A tyrosine on one of the target's helices, flanked by serines and leucines, marks the site where this binder is modelled to sit. The target is an OmpA-like domain-containing protein from Dechloromonas, possibly just one domain of it, and the binder is a helical minibinder of 83 residues.

Target sequence: MPVLCLLTACAGQPSIAPSAPDKKGKRPAAVQVDEGKPLSEAQVIAAVDDEKSIYFASGQTMVDEPGKQKLQLHAARLKENPKLQVRLVGYTDDRGSSSYNLLIAEQRVDAVFRLLRSYGVPARQLQRYALGGEKNSNNCTSPACLAKMRRVELIDKE

Starting binder: LQELLQGMTPEEQRAEIAYQRNKIEFFRFLARQALENIKQNPEKRAKYQRQFEERMEVTEILMAEFGPDPELTRQYEEIKASQ

The two are predicted to dock like this:
């Protein structure tokens, strides 16, 4: 019996705290720390997928013009592939309190979600997660590294 | 909240309302966790009290964006009174 359902249509959306992370493998999971060797800032920066990331200035939750252009390309890709689902994962740098970082991450994810919706992407193709300050044993301190942390990642799930 | 719901089907609207409500409930859960951490680590009371206050403030911000909801208000006041 194919139960299939199919229900893809109402996929809700889990939300919140992830219930059981897969075995790390699926996203460039928070930069993994090798045994006993912290990653350099250059390695942290290189792990971020720029094509799939929308960046934000400190404390900002509005998407700038380059981010809007990138989202328009992703929206076209999503509309051409109606079964493709994308997870929007919000991050901040680790400055500030954890509670406010989670709020900012939620607001960034909602901003990206609203833009993709306004570009015609159905809500059922989008899932939202906010993780806030990214834990990283290398401690990102340079402005270039912190800028990579302030982002929303688009992670495909086919 | 109303602007976000425009263009959605009724089923999508119910899911979006539940998603926004779940955000509020999650921060309220974090605030309750901060109170529990005070019980577990009294020597760190100042740290966890500040976390509690911040998490309650975030909860309040999200509740204002969501709009009036008697049950969310009741739950907020209940945890605020329990500190």
């Amino acid at each position: 019996m194919p139960v299939l359902c199919l229900l893809t249509a109402c996929a809700g959306q889990p939300s919140i705290a992830p219930s059981a992370p897969d075995k790390k493998g699926k996203r460039p999971a928070a930069v993994q720390v090798d045994e006993g060797k912290p990653l350099s800032e250059a390695q942290v920066i290189a792990a971020v997928d720029d094509e799939k990331s929308i960046y934000f200035a400190s404390g900002q939750t509005m998407v700038d013009e380059p981010g809007k252009q990138k989202l328009q390309l992703h929206a076209a890709r999503l509309k051409e592939n109606p079964k493709l689902q994308v997870r929007l994962v919000g991050y901040t740098d680790d400055r500030g309190s954890s509670s406010y970082n989670l709020l900012i991450a939620e607001q960034r994810v909602d901003a990206v979600f609203r833009l993709l919706r306004s570009y015609g992407v159905p809500a059922r193709q989008l899932q939202r997660y906010a993780l806030g300050g990214e834990k990283n044993s290398n401690n990102c301190t340079s402005p270039a590294c912190l800028a990579k942390m302030r982002r929303v990642e688009l992670i495909d799930k086919e | 909240l109303q602007e976000l719901l425009q263009g959605m089907t009724p089923e999508e609207q119910r899911a979006e309302i539940a998603y926004q409500r779940n955000k509020i409930e999650f921060f309220r859960f974090l605030a309750r966790q901060a109170l529990e951490n005070i019980k577990q680590n009294p020597e760190k009371r100042a740290k966890y009290q500040r976390q509690f206050e911040e998490r309650m403030e975030v909860t309040e911000i999200l509740m204002a964006e969501f709009g009036p909801d008697p049950e969310l208000t009741r739950q907020y006041e209940e945890i605020k009174a329990s500190q």

Nothing here is tested by assay; all structures and effects on binding are a model's predictions.

That tyrosine is the target's Y100. The binder's second helix lies against it and the nearby S97, S99 and L103, while its first helix reaches the target's L102 and the charged E106, D110 and R128. Every change is made in the binder and compared with the baseline, the best design so far.

## Trial 1: E16Y

Q: I need a binder at least as good as the baseline. Does E16Y clear that bar?

A: No, it is predicted to fall short. E16, on the binder's first helix, forms a salt bridge with the target's R128. Tyrosine is bulkier and neutral, so losing the charge pair is a plausible cause, though the variant cannot be placed reliably enough to confirm it. E16 stays.

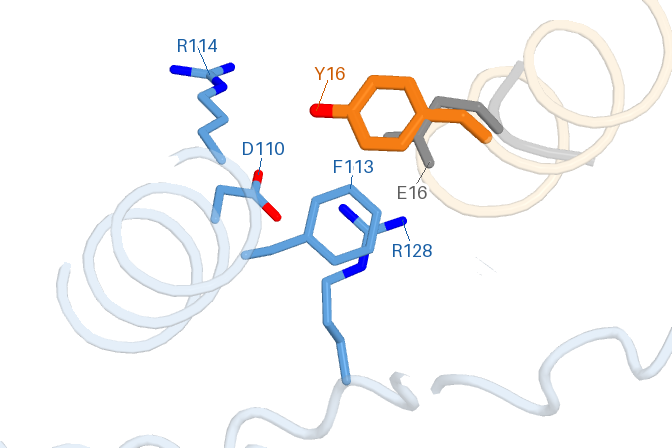
E16Y laid onto the earlier pose near the target's D110, F113, R114 and R128, with the old side chain gray, the new one orange and target residues blue. Throughout, dashed lines are the polar contacts of just the one model drawn; some don't hold up in repeat predictions, and the text doesn't count them.

## Trial 2: E54N and I61L

Q: What is the expected affinity change for E54N with I61L?

A: A decrease. On the binder's second helix, E54 hydrogen-bonds to the target's S97 and rests against Y100, while I61 touches the target's L103. Asparagine has a shorter reach than glutamate, and leucine branches differently from isoleucine. Either could disturb the fit, but the new arrangement is uncertain and the effects cannot be separated. Neither change is kept.

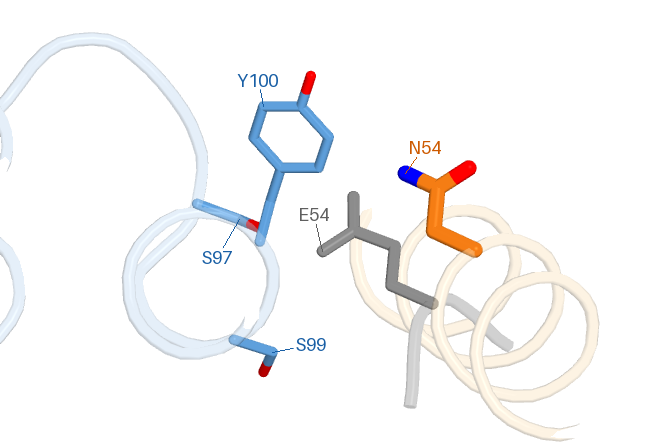
E54N beside the target's S97, S99 and Y100.

## Trial 3: Y19I and E54K

Q: I'm curious: do Y19I and E54K leave the target bound more firmly than the baseline does?

A: No, less firmly, by prediction. The binder's Y19, on the first helix, hydrogen-bonds to the target's E106 and leans on R128. Isoleucine has neither its hydroxyl nor its ring, and E54K reverses the charge beside the target's S97. With no trustworthy placement for the variant, these remain possible causes only. Both changes are dropped.

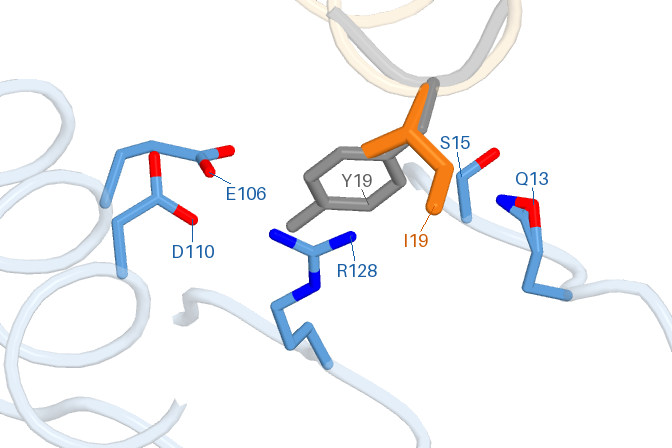
Y19I laid onto the earlier pose near the target's E106, D110 and R128.

## Trial 4: E12Q

Q: Does E12Q at least match the baseline?

A: No, its predicted binding is weaker. E12, on the binder's first helix, only grazes the target's A123, and glutamine keeps its size while removing its charge. So faint a contact does not explain the loss, and the variant's position on the target is unresolved. E12 stays.

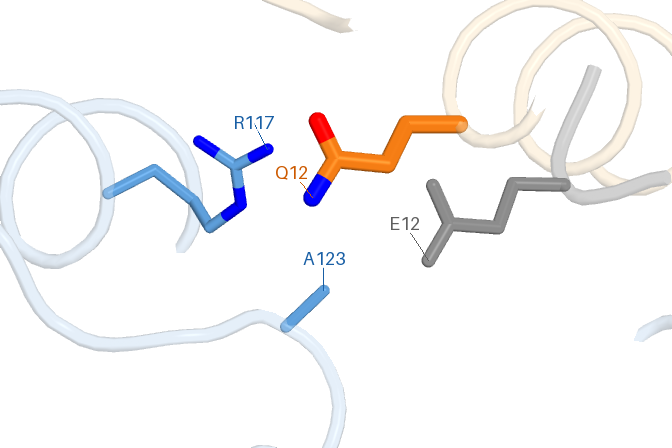
E12Q near the target's R117 and A123.

## Trial 5: V58I and F66L

Q: How is affinity expected to respond to V58I with F66L?

A: With a large increase. Both sit on the binder's second helix. I58, like the valine before it, nestles against the target's S99, Y100 and L103, and its extra carbon may fill that space better. Position 66 has no lasting target contact with either side chain.

The binder also moves, and its K23 loses a salt bridge to the target's E106. Better filling is an appealing explanation, but F66L could contribute through the binder's own fold. Both changes enter the baseline.

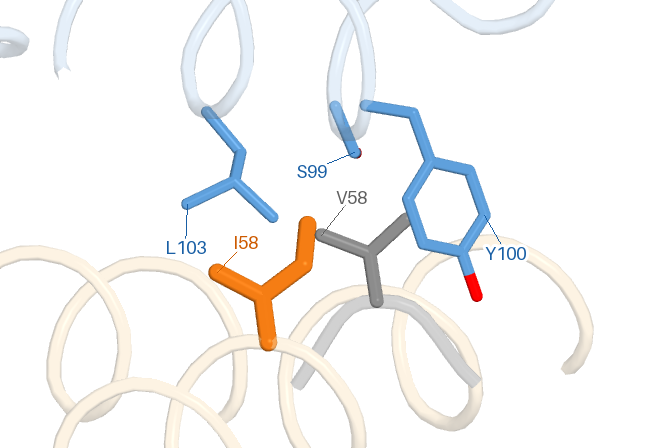
V58I among the target's S99, Y100 and L103.

## Trial 6: L4M

Q: Does L4M leave the target more firmly bound?

A: No, about as firmly, the model suggests. L4, in the binder's opening loop, lies against the target's F113 and R114. Methionine lies against D110 and R114 instead, with the binder somewhat repositioned. This edge of the interface seems to accept either nonpolar side chain. The baseline keeps L4.

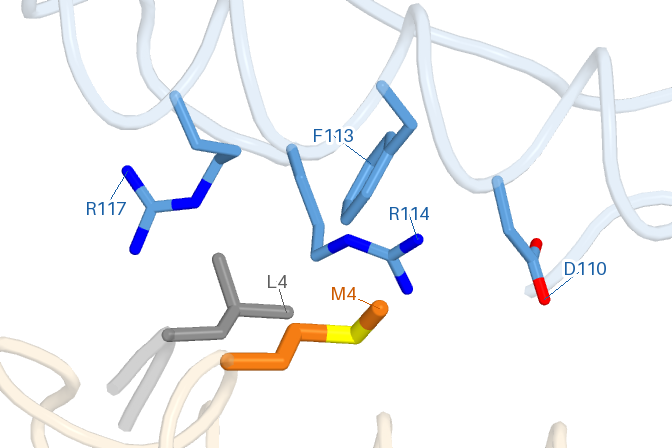
L4M near the target's D110, F113, R114 and R117.

## Trial 7: E25L

Q: Does E25L meet the bar set by the baseline?

A: Yes, and it is predicted to surpass it. E25, on the binder's first helix, has no stable partner on the target, whereas leucine meets the target's M1. Pairing nonpolar side chains shields them from water, which may account for the gain. Chain ends are often mobile, though, so a contact with M1 deserves caution. E25L is carried forward.

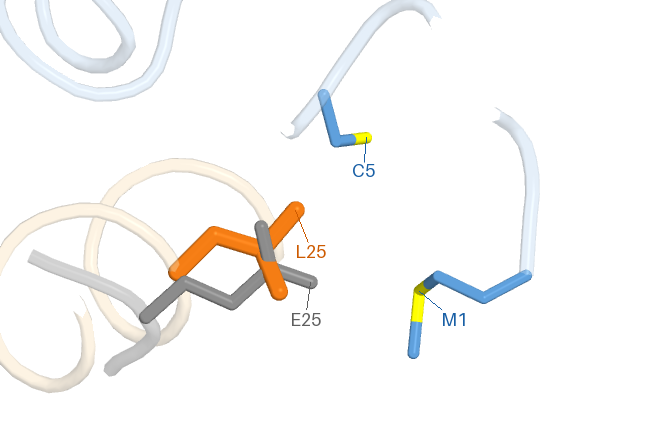
E25L near the target's M1 and C5.

## Trial 8: E57A

Q: What affinity change should we expect from E57A?

A: A decrease. E57, on the binder's second helix, hydrogen-bonds to the target's Y100. A carboxylate is a good acceptor for a tyrosine hydroxyl, while alanine offers no such group and just brushes Y100. The binder shifts too, and the missing bond is a likely reason for the loss. E57 stays.

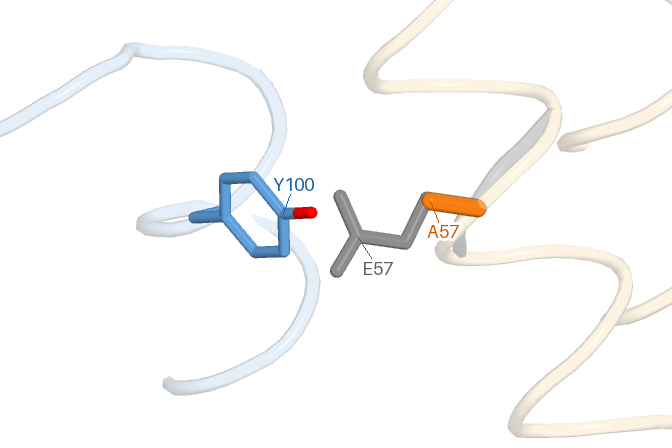
E57A beside the target's Y100, with the old binder laid onto the new pose.

## Trial 9: F26K

Q: Is the target held more firmly with F26K?

A: Yes, more firmly, according to the model. F26, on the binder's first helix, touches the target's I16 in the starting design but has no consistent contact in the current baseline. With the binder slightly resettled, K26 lies along the target's L102 and forms a salt bridge with E106. Lysine seems to suit this boundary because its carbon chain can cover a nonpolar neighbor while its charged tip reaches an acid. F26K joins the baseline.

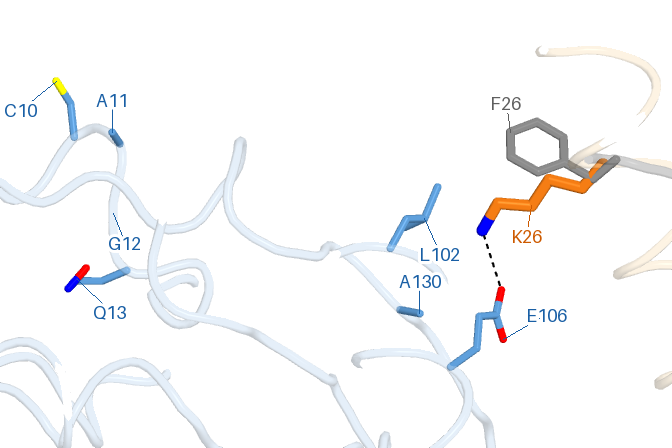
F26K with nearby target residues, including L102, E106 and A130.

## Trial 10: Y19L and K23Y

Q: Do Y19L and K23Y together clear the bar?

A: No, they are predicted to fall far short. On the binder's first helix, Y19 rests on the target's R128, and K23 lies against E106 while forming a salt bridge with D110. In the variant, L19 touches D110 instead, and Y23 contacts L103 and Q107 and hydrogen-bonds to D110.

The binder shifts, losing the salt bridges from its E12 to the target's R117 and from its E16 to R128, plus the hydrogen bond from its Q20 to D110. E16 now pairs with the target's R114, and K26 gains close contact with E106, but these evidently do not compensate. The disrupted polar network may explain the loss, though neither change can be blamed alone. Both are discarded.

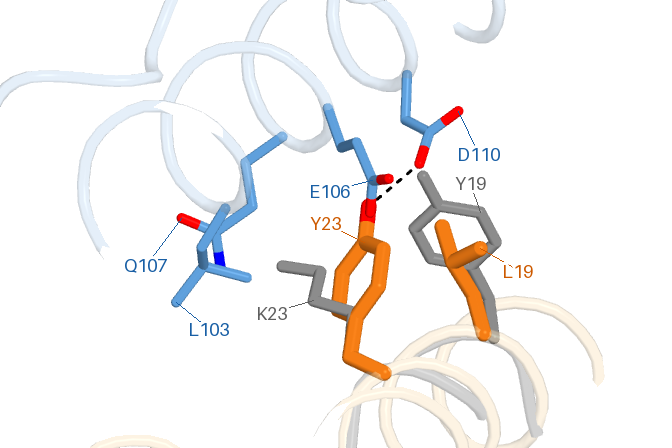
K23Y and Y19L near the target's L103, E106, Q107 and D110, with the old binder laid onto the new pose.

## Trial 11: E57R and T73D

Q: What is the expected effect on affinity of E57R with T73D?

A: A large decrease. R57 hardly reaches the target's Y100, and the glutamate's hydrogen bond is gone. Position 73, on the binder's third helix, makes no regular target contact before or after. The result agrees with E57A in suggesting that Y100 favors an acceptor here, although T73D may add to the damage. Neither is kept.

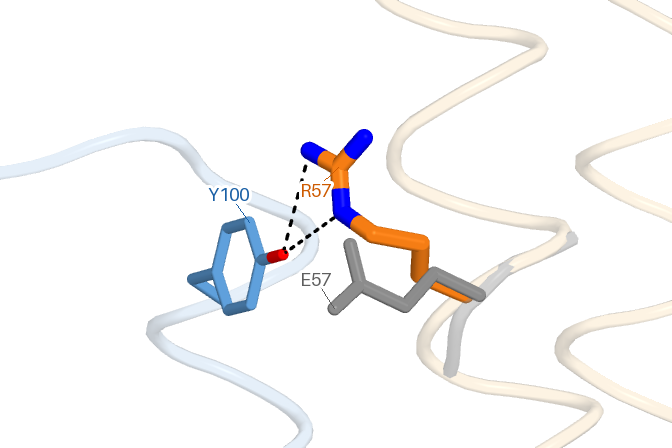
E57R beside the target's Y100, with the old binder laid onto the new pose.

## Trial 12: I58M

Q: Does I58M give a firmer hold on the target?

A: No, the modelled hold is far weaker. M58 still touches the target's S99, Y100 and L103, and the binder's L4 even gains contact with the target's F113 and R117. The contacts therefore do not explain the drop. Perhaps flexible, unbranched methionine fits less snugly than compact isoleucine. I58 stays.

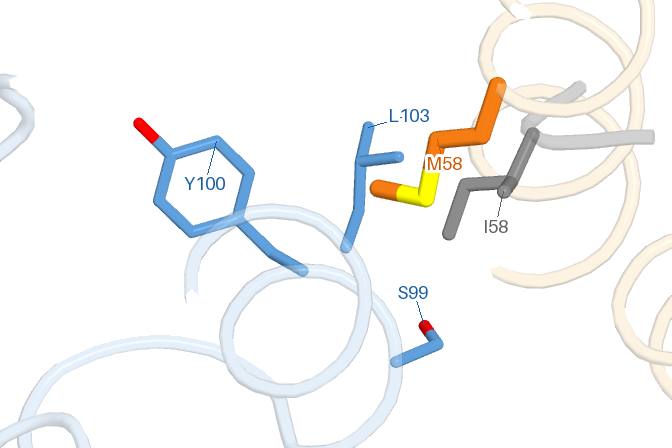
I58M among the target's S99, Y100 and L103.

## Trial 13: I58L

Q: Is the I58L variant at least as good as the baseline?

A: No, it is predicted to fall well below it. L58 keeps contact with the target's S99 and L103 but loses Y100. The binder's E54 also leaves Y100, and E57 loses its hydrogen bond to it, while L4 picks up the target's F113.

Leucine has the same atoms as isoleucine but branches farther from the backbone. Together with I58M, this suggests that shape matters here beyond mere greasiness. I58 stays again.

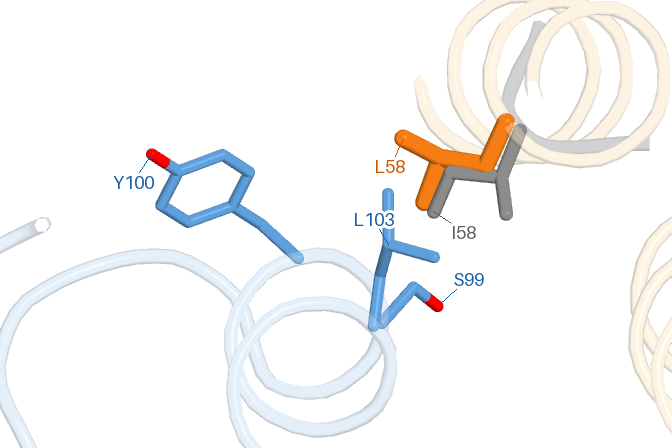
I58L among the target's S99, Y100 and L103.

## Trial 14: E3A and F27I

Q: How should affinity change with E3A and F27I?

A: It is expected to drop sharply. Position 3, in the binder's opening loop, has no steady partner either way. F27, on the first helix, covers the target's L102 and L103, whereas the smaller isoleucine only skims L102. The binder's K26 also loses its hold on L102 and E106, though Y19 gains a hydrogen bond to the target's D110. The ring may both cover the leucines and position its neighbor, but E3A is not tested separately. Both changes are dropped.

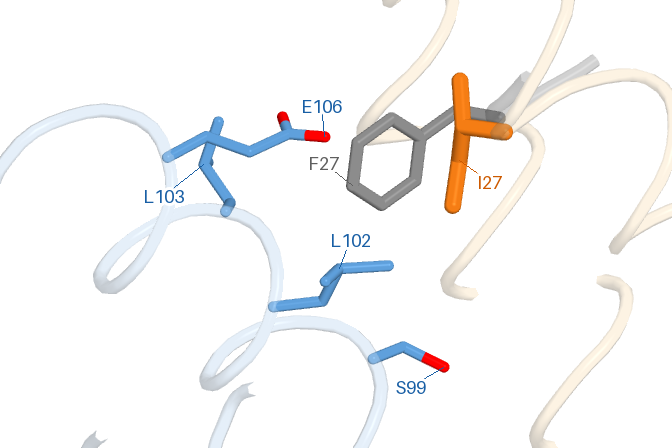
F27I near the target's S99, L102, L103 and E106.

## Trial 15: R55V

Q: Does R55V leave the target bound more firmly?

A: No, far less firmly, as modelled. R55, on the binder's second helix, hydrogen-bonds to the target's S99. Valine cannot make that bond and instead touches Y100, with the binder in a different pose altogether. The long, polar arginine may help fix the helix's orientation. R55 stays.

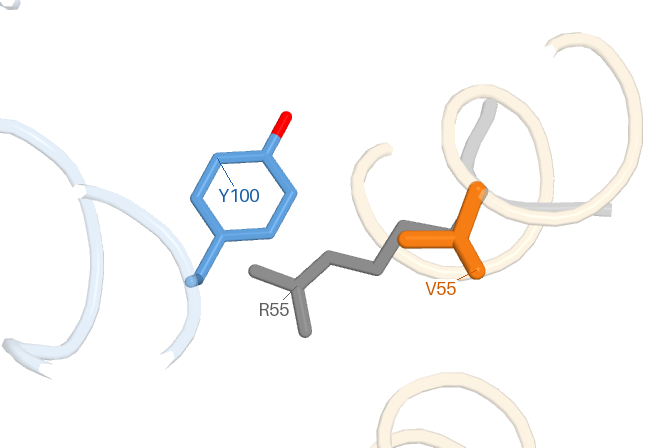
R55V beside the target's Y100, with the old binder laid onto the new pose.

## What the predictions favor

The best design overall comes from trial 9 and carries E25L, F26K, V58I and F66L. It is predicted to bind far better than the starting design, with a confidently modelled interface.

Final binder: LQELLQGMTPEEQRAEIAYQRNKILKFRFLARQALENIKQNPEKRAKYQRQFEERMEITEILMAELGPDPELTRQYEEIKASQ

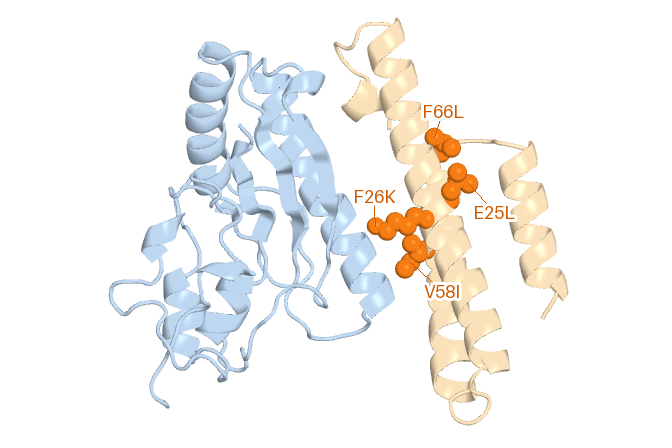
The whole final complex, with the target pale blue, the binder pale orange and side chains that differ from the start as orange spheres.

Around the target's Y100, the predictions favor isoleucine at binder position 58, ringed by polar partners: E54 for S97, R55 for S99 and E57 for Y100 itself. On the first helix, they favor phenylalanine at 27 over the target's L102 and L103, lysine at 26 spanning L102 and E106, and leucine at 25.

Farther along, the favored design complements the target's charges, with K23 and Q20 meeting D110, E12 meeting R117, and E16 and Y19 meeting R128. Position 4 tolerates leucine or methionine.

The predictions argue against leucine or methionine at 58, against removing the hydrogen-bonding groups at 55 and 57, and against giving up the acids at 12 and 16. Replacing E54, Y19, K23 or F27 also looks risky, though that evidence comes only from paired changes.